# Variants of a minibinder against a DUF1330 domain-containing protein

The target was a DUF1330 domain-containing protein from Alphaproteobacteria.

Target sequence: MYIRVVNLKFSSKIDSDAMQALAKHEMINNLPGIISIETFQVSELHSIGILKFDSKESAEKSKVVYIDNMKKNPNIRVEIFEGERLFIVEKS

Starting binder sequence: SEPEKKIRDIKLVLYLFILIFLSDEDSKEAKKLVDNIKTEKDFKKFIKAFMKAFKKNNKNEPYYEEKKEFLKKSLKGLLKDFKELLKEKKAEQ

Computed backbone of the complex, before any changes:
């Protein structure tokens, strides 16, 4: 299990809403090895996404599709933190 | 209006593709095409125009072929979803 945390800041609300639509309708269906996408809003223009991939290789393939172009765009601030899952514990 | 909400979400995805992959110069015309999508033919017109602008703006960038194939697959899937939602919208009327 490989985890990617994406910290996103947009210059407009419509761009932020568009990112949520992308996650719901496209990314969950089409990103290589994607298992789940969880997002939450820090503020109107600031959201965090938590993506779980079946492998590091899958996560790297997905990065070249969107992240590189997002980093070039002055209207988007993107930071990524990622790694192999160390462990997970859940209360039963 | 559940189909209408989902169609709006698809259009938002197309806007994000424009934001991410197109220059500011090509974005205005591409957004205009998205705004005018009402039929399957309109959606296909957008896909053709978007992929042409994408190639112009990205052909010399790293991973161009990977991005192109992903976008083709994505847009084809969104077109399929749009077609189904049009059928659902007609059934509500």
């Amino acid at each position: 299990m490989y985890i990617r945390v994406v910290n996103l800041k947009f210059s407009s609300k419509i761009d932020s809403d568009a990112m949520q639509a992308l996650a719901k309708h496209e990314m969950i269906n089409n990103l290589p090895g994607i298992i789940s996408i969880e997002t939450f809003q820090v503020s109107e223009l600031h959201s965090i996404g938590i993506l779980k991939f079946d492998s590091k290789e899958s996560a790297e393939k997905s990065k070249v599709v969107y992240i590189d172009n997002m980093k070039k765009n002055p209207n988007i601030r993107v930071e990524i933190f990622e790694g192999e899952r160390l462990f997970i514990v859940e209360k039963s | 209006s559940e189909p209408e909400k989902k169609i709006r979400d698809i259009k938002l995805v197309l806007y994000l593709f424009i934001l991410i992959f197109l220059s500011d110069e090509d974005s205005k015309e591409a957004k205009k095409l998205v705004d005018n999508i009402k039929t399957e033919k309109d959606f296909k017109k957008f896909i053709k125009a978007f992929m042409k602008a994408f190639k112009k703006n990205n052909k010399n960038e790293p991973y161009y072929e990977e991005k192109k194939e992903f976008l083709k697959k994505s847009l084809k899937g969104l077109l399929k979803d749009f077609k189904e939602l049009l059928k659902e919208k007609k059934a509500e009327q």

None of these binders was made or assayed, and all structures and binding effects were computed.

## Leu19Gln

In the starting design, which served as the initial reference, binder Leu19 in helix 1 lay against target Asp15 and Ile76 and made a backbone hydrogen bond to target Asn73. Predicted binding after Leu19Gln was better than that of the reference. The glutamine hydrogen-bonded to target Asp15 and rested against Asn73, suggesting that an amide suited this polar patch. Elsewhere, binder Leu12 shifted from target Ala21 to Asp17, and binder Asn58 lost its hydrogen bond to target Asn69. This variant became the reference.

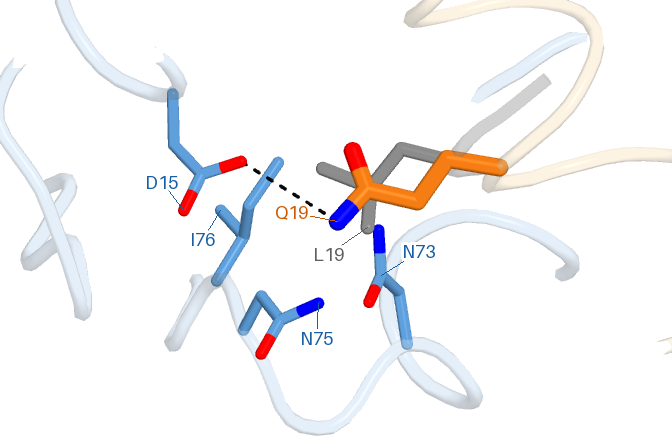
Leu19Gln with target Asp15, Asn73, Asn75 and Ile76, showing the old side chain in gray, the new one in orange and target residues in blue. Dashes in these pictures mark polar contacts in a single prediction; the text follows the consensus of the predictions, so the two can differ.

## Asn58Ser

Binder Asn58, in helix 3, now only grazed target Asn69. Asn58Ser rendered the binder neither more nor less potent in predicted binding. The serine made no persistent target contact, so the position was probably peripheral. Binder Phe70 lost contact with target Glu26 at no evident cost. The reference was unchanged.

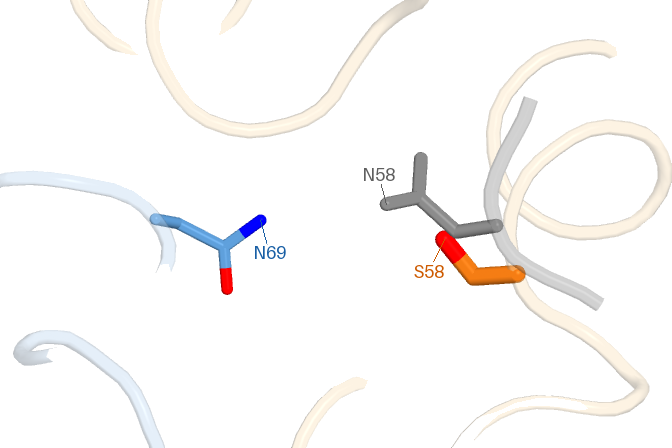
Asn58Ser beside target Asn69.

## Phe17Lys

Lysine replaced binder Phe17, a helix 1 residue that touched target Leu22, Glu26 and Tyr66. The modelled hold on the target was looser, and the mutation was dropped. Lys17 formed a salt bridge with target Glu26 but gave up the ring's other contacts, and binder Gln19, Phe70 and Ser74 each lost some packing. The ion pair apparently did not repay the cost of placing a charge in partly nonpolar surroundings.

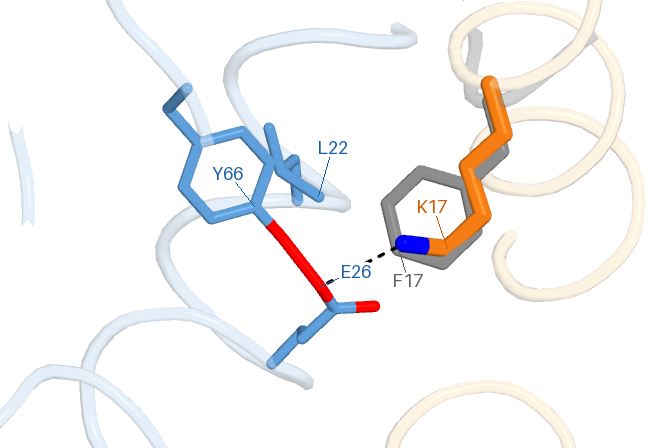
Phe17Lys with target Leu22, Glu26 and Tyr66.

## Phe21Asp

Binder Phe21, in helix 1, rested against target Asn69. Computed binding after Phe21Asp was worse than that of the reference, which was retained. The aspartate scarcely reached target Asn69. A carboxylate is costly to remove from water, and here it probably found no partner to compensate.

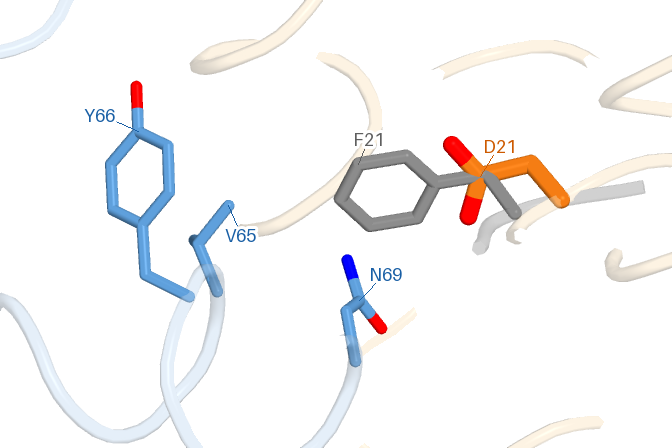
Phe21Asp near target Val65, Tyr66 and Asn69.

## Val13Asp

Binder Val13, in helix 1, sat against target Ala21 and Leu22. Val13Asp was predicted to render the binder far less potent and was not kept. The complex could not be modelled reliably, leaving the new contacts unknown. Burial of a negative charge against nonpolar side chains was a plausible cause.

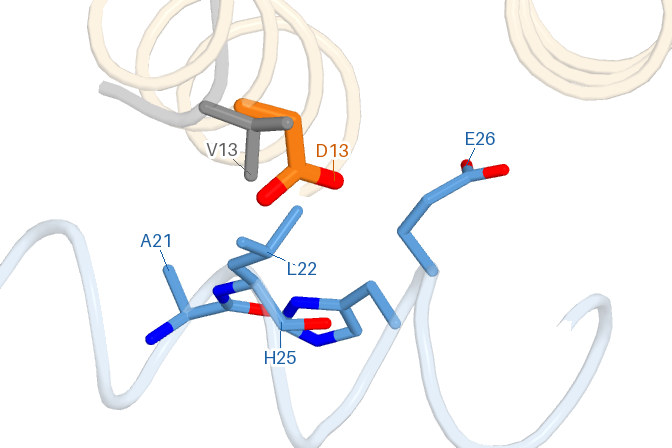
Val13Asp with target Ala21, Leu22, His25 and Glu26.

## Phe17Met

Methionine replaced binder Phe17, removing the ring that met target Leu22, Glu26 and Tyr66. The predicted hold was neither tighter nor looser, and the reference stood. Met17 had no lasting contact with the target. The ring's contacts therefore seemed dispensable, and the earlier lysine penalty more likely reflected its charge.

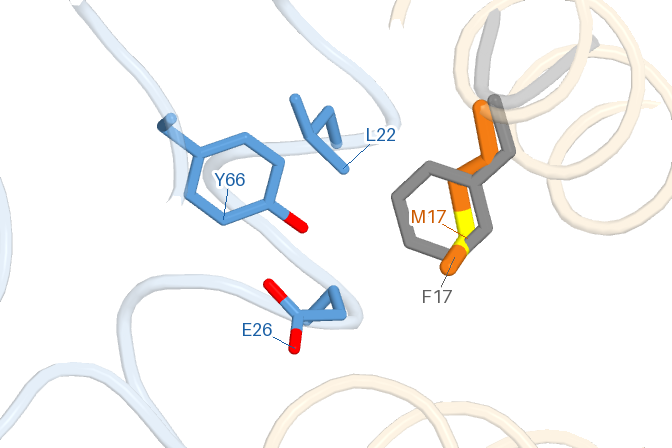
Phe17Met beside target Leu22, Glu26 and Tyr66.

## Ser74Thr

Binder Ser74, in helix 4, touched target Glu26 and hydrogen-bonded to it. Predicted binding after Ser74Thr was far worse than that of the reference, so serine was retained. Thr74 still touched target Glu26 but hydrogen-bonded to Asn30 instead. Target Glu26 also lost contact with binder Phe17 and Phe70, met binder Leu78 and lay near the like-charged binder Asp81. The added methyl group may have disturbed a close fit around the glutamate.

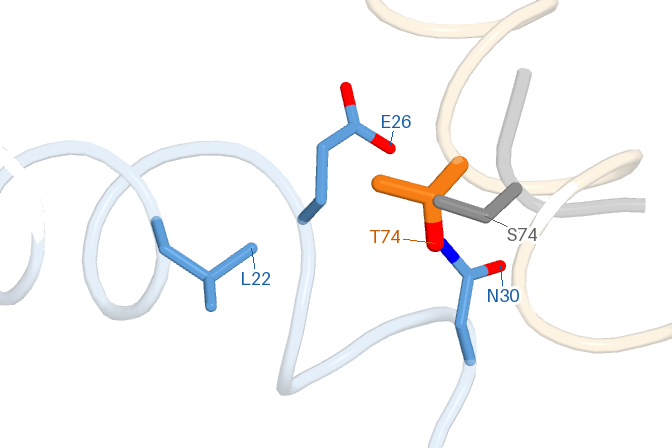
Ser74Thr with target Leu22, Glu26 and Asn30.

## Ser74His

Histidine replaced binder Ser74, the small hydrogen-bond partner of target Glu26. The mutation rendered the binder far less potent in the calculations and was discarded. No trustworthy binding geometry emerged. Together with the threonine result, this suggested that the site had little room for anything larger than serine.

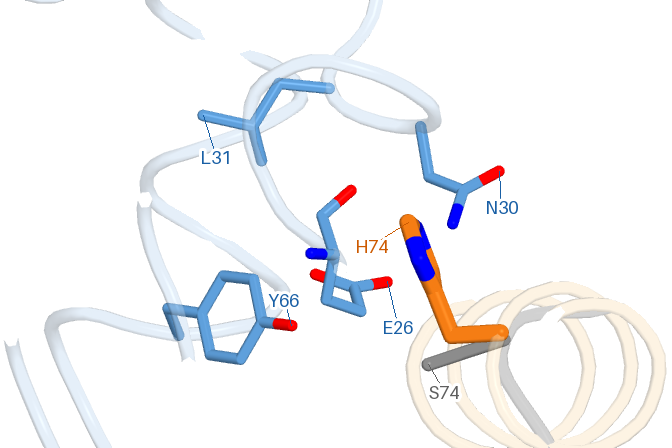
Ser74His, overlaid on the reference pose, with target Glu26, Asn30, Leu31 and Tyr66.

## Leu78Asn

Asparagine replaced binder Leu78, a helix 4 residue in marginal contact with target His25. The computed hold on the target loosened, and leucine was kept. Asn78 gained a hydrogen bond to target Glu26, while binder Ser74 lost its packing against that residue. The new bond may have unsettled the existing arrangement around the glutamate.

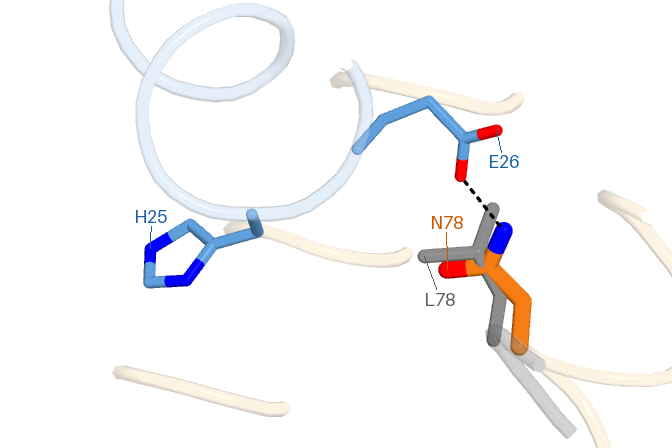
Leu78Asn near target His25 and Glu26.

## Asp9Ser

Binder Asp9, in helix 1, contacted target Ala21 and His25 and hydrogen-bonded to the histidine. Modelled binding after Asp9Ser was worse than that of the reference, which remained in place. The serine only brushed these target residues and lacked the hydrogen bond, probably because it was too short to engage the imidazole ring.

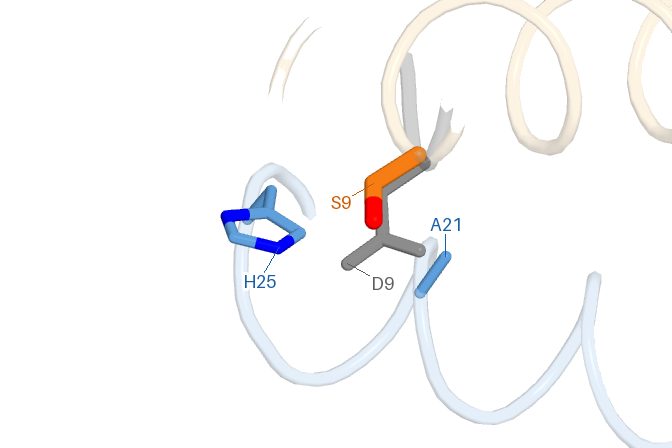
Asp9Ser with target Ala21 and His25.

## Val13Tyr

Tyrosine replaced binder Val13 where it met target Ala21 and Leu22. The mutation was predicted to leave the binder far less potent and was not carried forward. The variant could not be placed on the target with any certainty. The aromatic ring was presumably too bulky for the space occupied by valine.

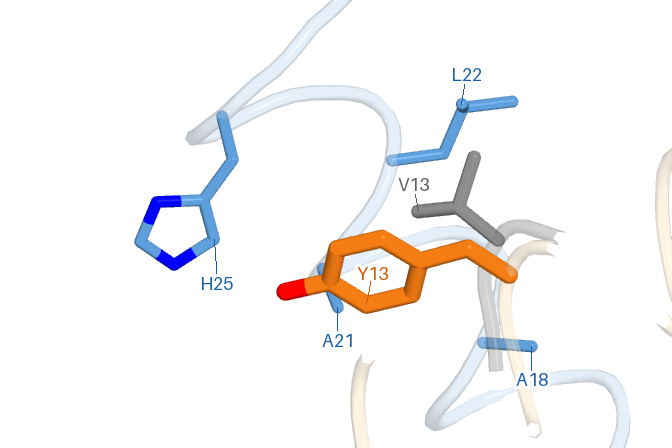
Val13Tyr with target Ala18, Ala21, Leu22 and His25.

## Asp9Glu

Binder Asp9, which touched target Ala21 and hydrogen-bonded to His25, was lengthened to glutamate. The expected hold on the target was about the same, and the reference was unchanged. Glu9 preserved those interactions and added a salt bridge with target Lys24, while binder Lys6 reached target His25. A carboxylate at the histidine seemed to be what mattered, with the extra ion pair adding little.

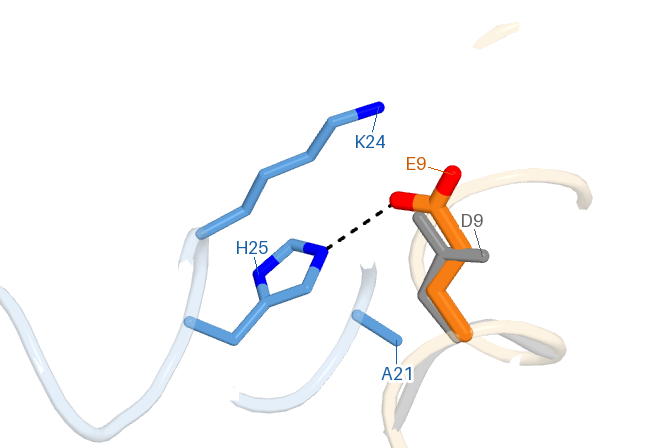
Asp9Glu beside target Ala21, Lys24 and His25.

## Leu12Gln

Binder Leu12, in helix 1, lay against target Asp17 and Ala18. Predicted binding after Leu12Gln was far worse than that of the reference, and the mutation was rejected. No dependable model of the complex was obtained. Unlike binder position 19, where the same substitution found a polar partner, this site probably required a hydrophobic side chain.

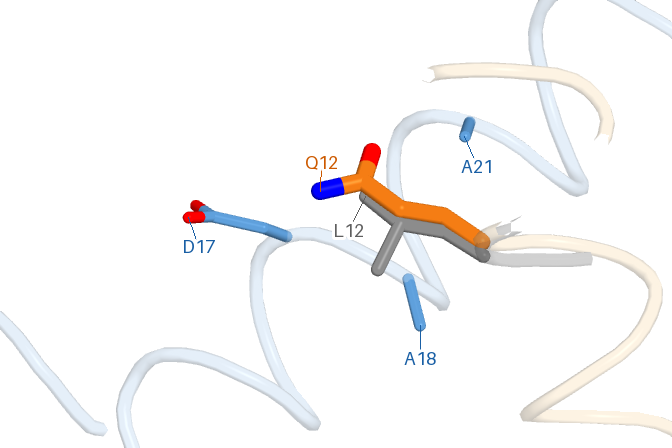
Leu12Gln with target Asp17, Ala18 and Ala21.

## Phe21Leu

Leucine replaced binder Phe21, whose ring leaned on target Asn69. The mutation left predicted potency essentially unaltered and was not adopted. Leu21 made only glancing contact with target Asn69, and binder Lys6 gained contact with target His25. Both changes had also accompanied aspartate, so that variant's penalty more likely arose from charge than from loss of the ring.

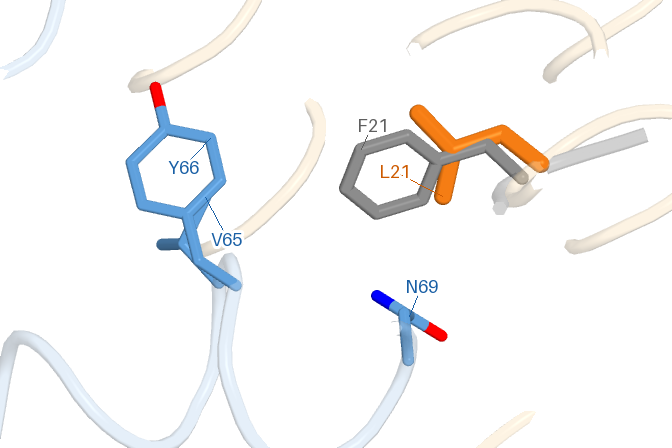
Phe21Leu near target Val65, Tyr66 and Asn69.

## Val13Met

Binder Val13, in contact with target Ala21 and Leu22, was changed to methionine. The modelled hold was looser, and valine was retained. Met13 kept these contacts and extended to target His25, but binder Asp9 lost both its packing and its hydrogen bond there. The longer side chain appeared to displace a useful polar interaction.

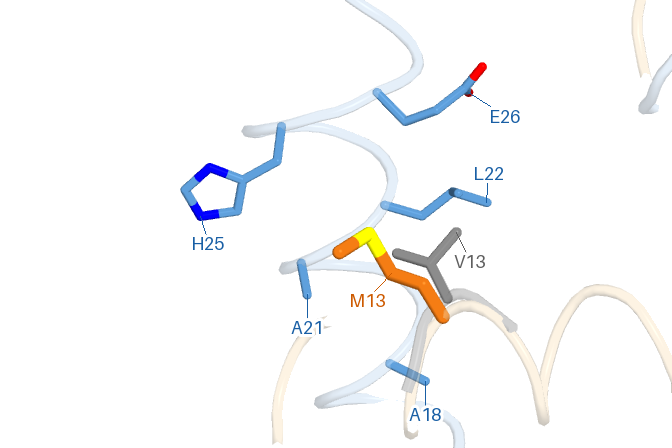
Val13Met with target Ala18, Ala21, Leu22, His25 and Glu26.

## Phe70Tyr

Binder Phe70, in helix 4, was nestled among target Glu26, Asn30, Val65 and Tyr66. Computed binding after Phe70Tyr was far better than that of the reference. The tyrosine retained these contacts, added one with target Leu31, and hydrogen-bonded to target Glu26 and the Leu31 backbone. Its hydroxyl probably satisfied polar groups bordering the site without sacrificing aromatic packing. This variant, which also carried Leu19Gln, became the reference.

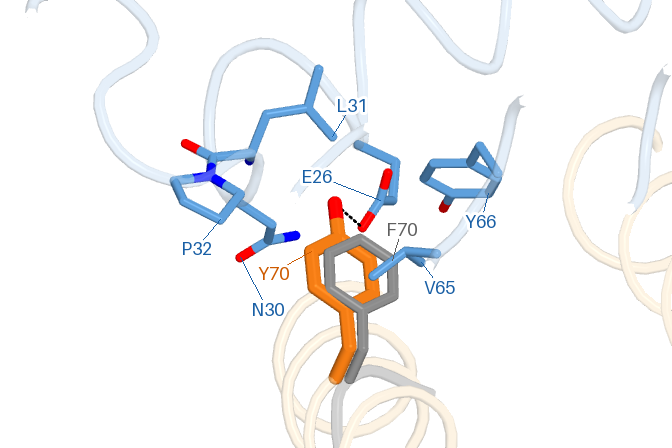
Phe70Tyr among target Glu26, Asn30, Leu31, Pro32, Val65 and Tyr66.

## Phe17Val

In the new reference, binder Phe17 still contacted target Leu22, Glu26 and Tyr66. Phe17Val rendered the binder neither more nor less potent in the predictions and was not kept. The valine only skimmed target Leu22 and Tyr66, while binder Phe21 gained contact with target Val65. As with methionine, a smaller nonpolar residue seemed sufficient.

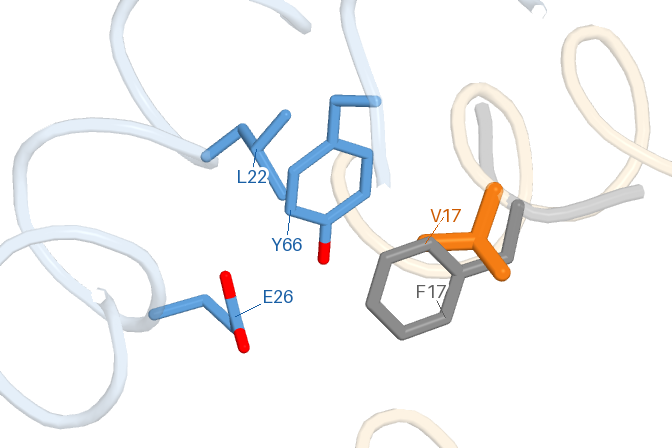
Phe17Val with target Leu22, Glu26 and Tyr66.

## Val13Met in the Tyr70 background

Methionine again replaced binder Val13 against target Ala21 and Leu22, now with binder Tyr70 present. The predicted hold weakened, and the reference stood. Met13 once more reached target His25 as binder Asp9 lost its interactions there, and binder Leu12 lost contact with target Asp17. The recurrence supported local crowding as the cause.

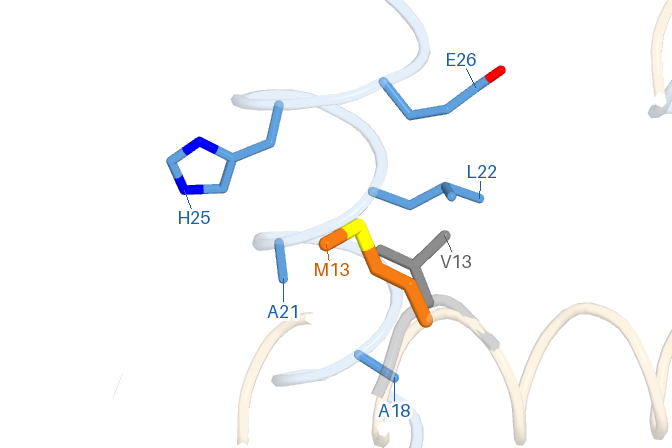
Val13Met beside target Ala18, Ala21, Leu22, His25 and Glu26.

## Ile20Leu

Binder Ile20, in helix 1, rested against target Asn69 and Met70 and made a backbone hydrogen bond to Asn69. Predicted binding after Ile20Leu was better than that of the reference, and the mutation was kept. Leucine made the same contacts, so these did not explain the gain. Moving the branch point away from the backbone may have favored the helix or eased the fit.

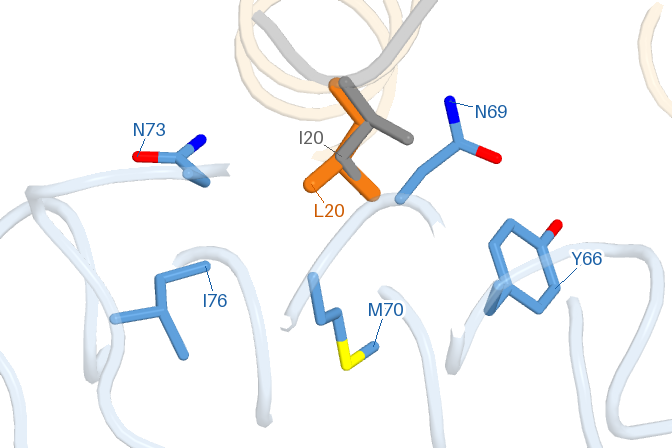
Ile20Leu with target Tyr66, Asn69, Met70, Asn73 and Ile76.

## Leu19Gln, Ile20Leu and Phe70Tyr combined

The best design overall carried Leu19Gln, Ile20Leu and Phe70Tyr, and its predicted binding was far better than that of the starting design. In its confidently modelled interface, binder Gln19 hydrogen-bonded to target Asp15, Asn73 and Asn75. Binder Tyr70 and Ser74 both hydrogen-bonded to target Glu26, although the tyrosine's bond to the target Leu31 backbone was no longer seen.

Final binder sequence: SEPEKKIRDIKLVLYLFIQLFLSDEDSKEAKKLVDNIKTEKDFKKFIKAFMKAFKKNNKNEPYYEEKKEYLKKSLKGLLKDFKELLKEKKAEQ

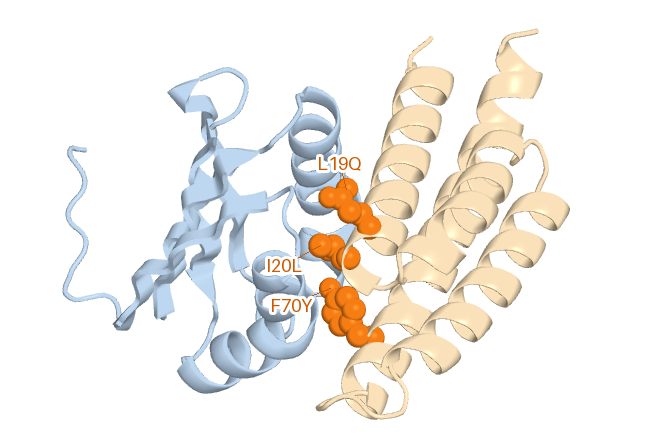
The final complex, with the target in pale blue, the binder in pale orange and side chains that differ from the start as orange spheres.

## Side-chain preferences of the target

Binder helices 1 and 4 carried most of the interface. In helix 1, the predictions favored hydrophobic Leu12 and compact Val13 against target Ala18, Ala21 and Leu22, a surface also covered by the unvaried binder Leu16. Around this core, they favored aspartate or glutamate at binder position 9 for target His25, glutamine at 19 for target Asp15 and the nearby asparagines, and leucine at 20 against target Asn69 and Met70. Binder positions 17 and 21 accepted the smaller nonpolar residues tried. In helix 4, the preferred pair was Tyr70 and Ser74, both presenting hydroxyls to target Glu26, with leucine preferred to asparagine at binder position 78.

The predictions disfavored charge at binder positions 13, 17 and 21, a polar amide at 12, a short neutral residue at 9, and added bulk at 13 or 74. New hydrogen bonds and salt bridges did not reliably improve computed binding, and they accompanied losses when existing contacts with target Glu26 were disturbed.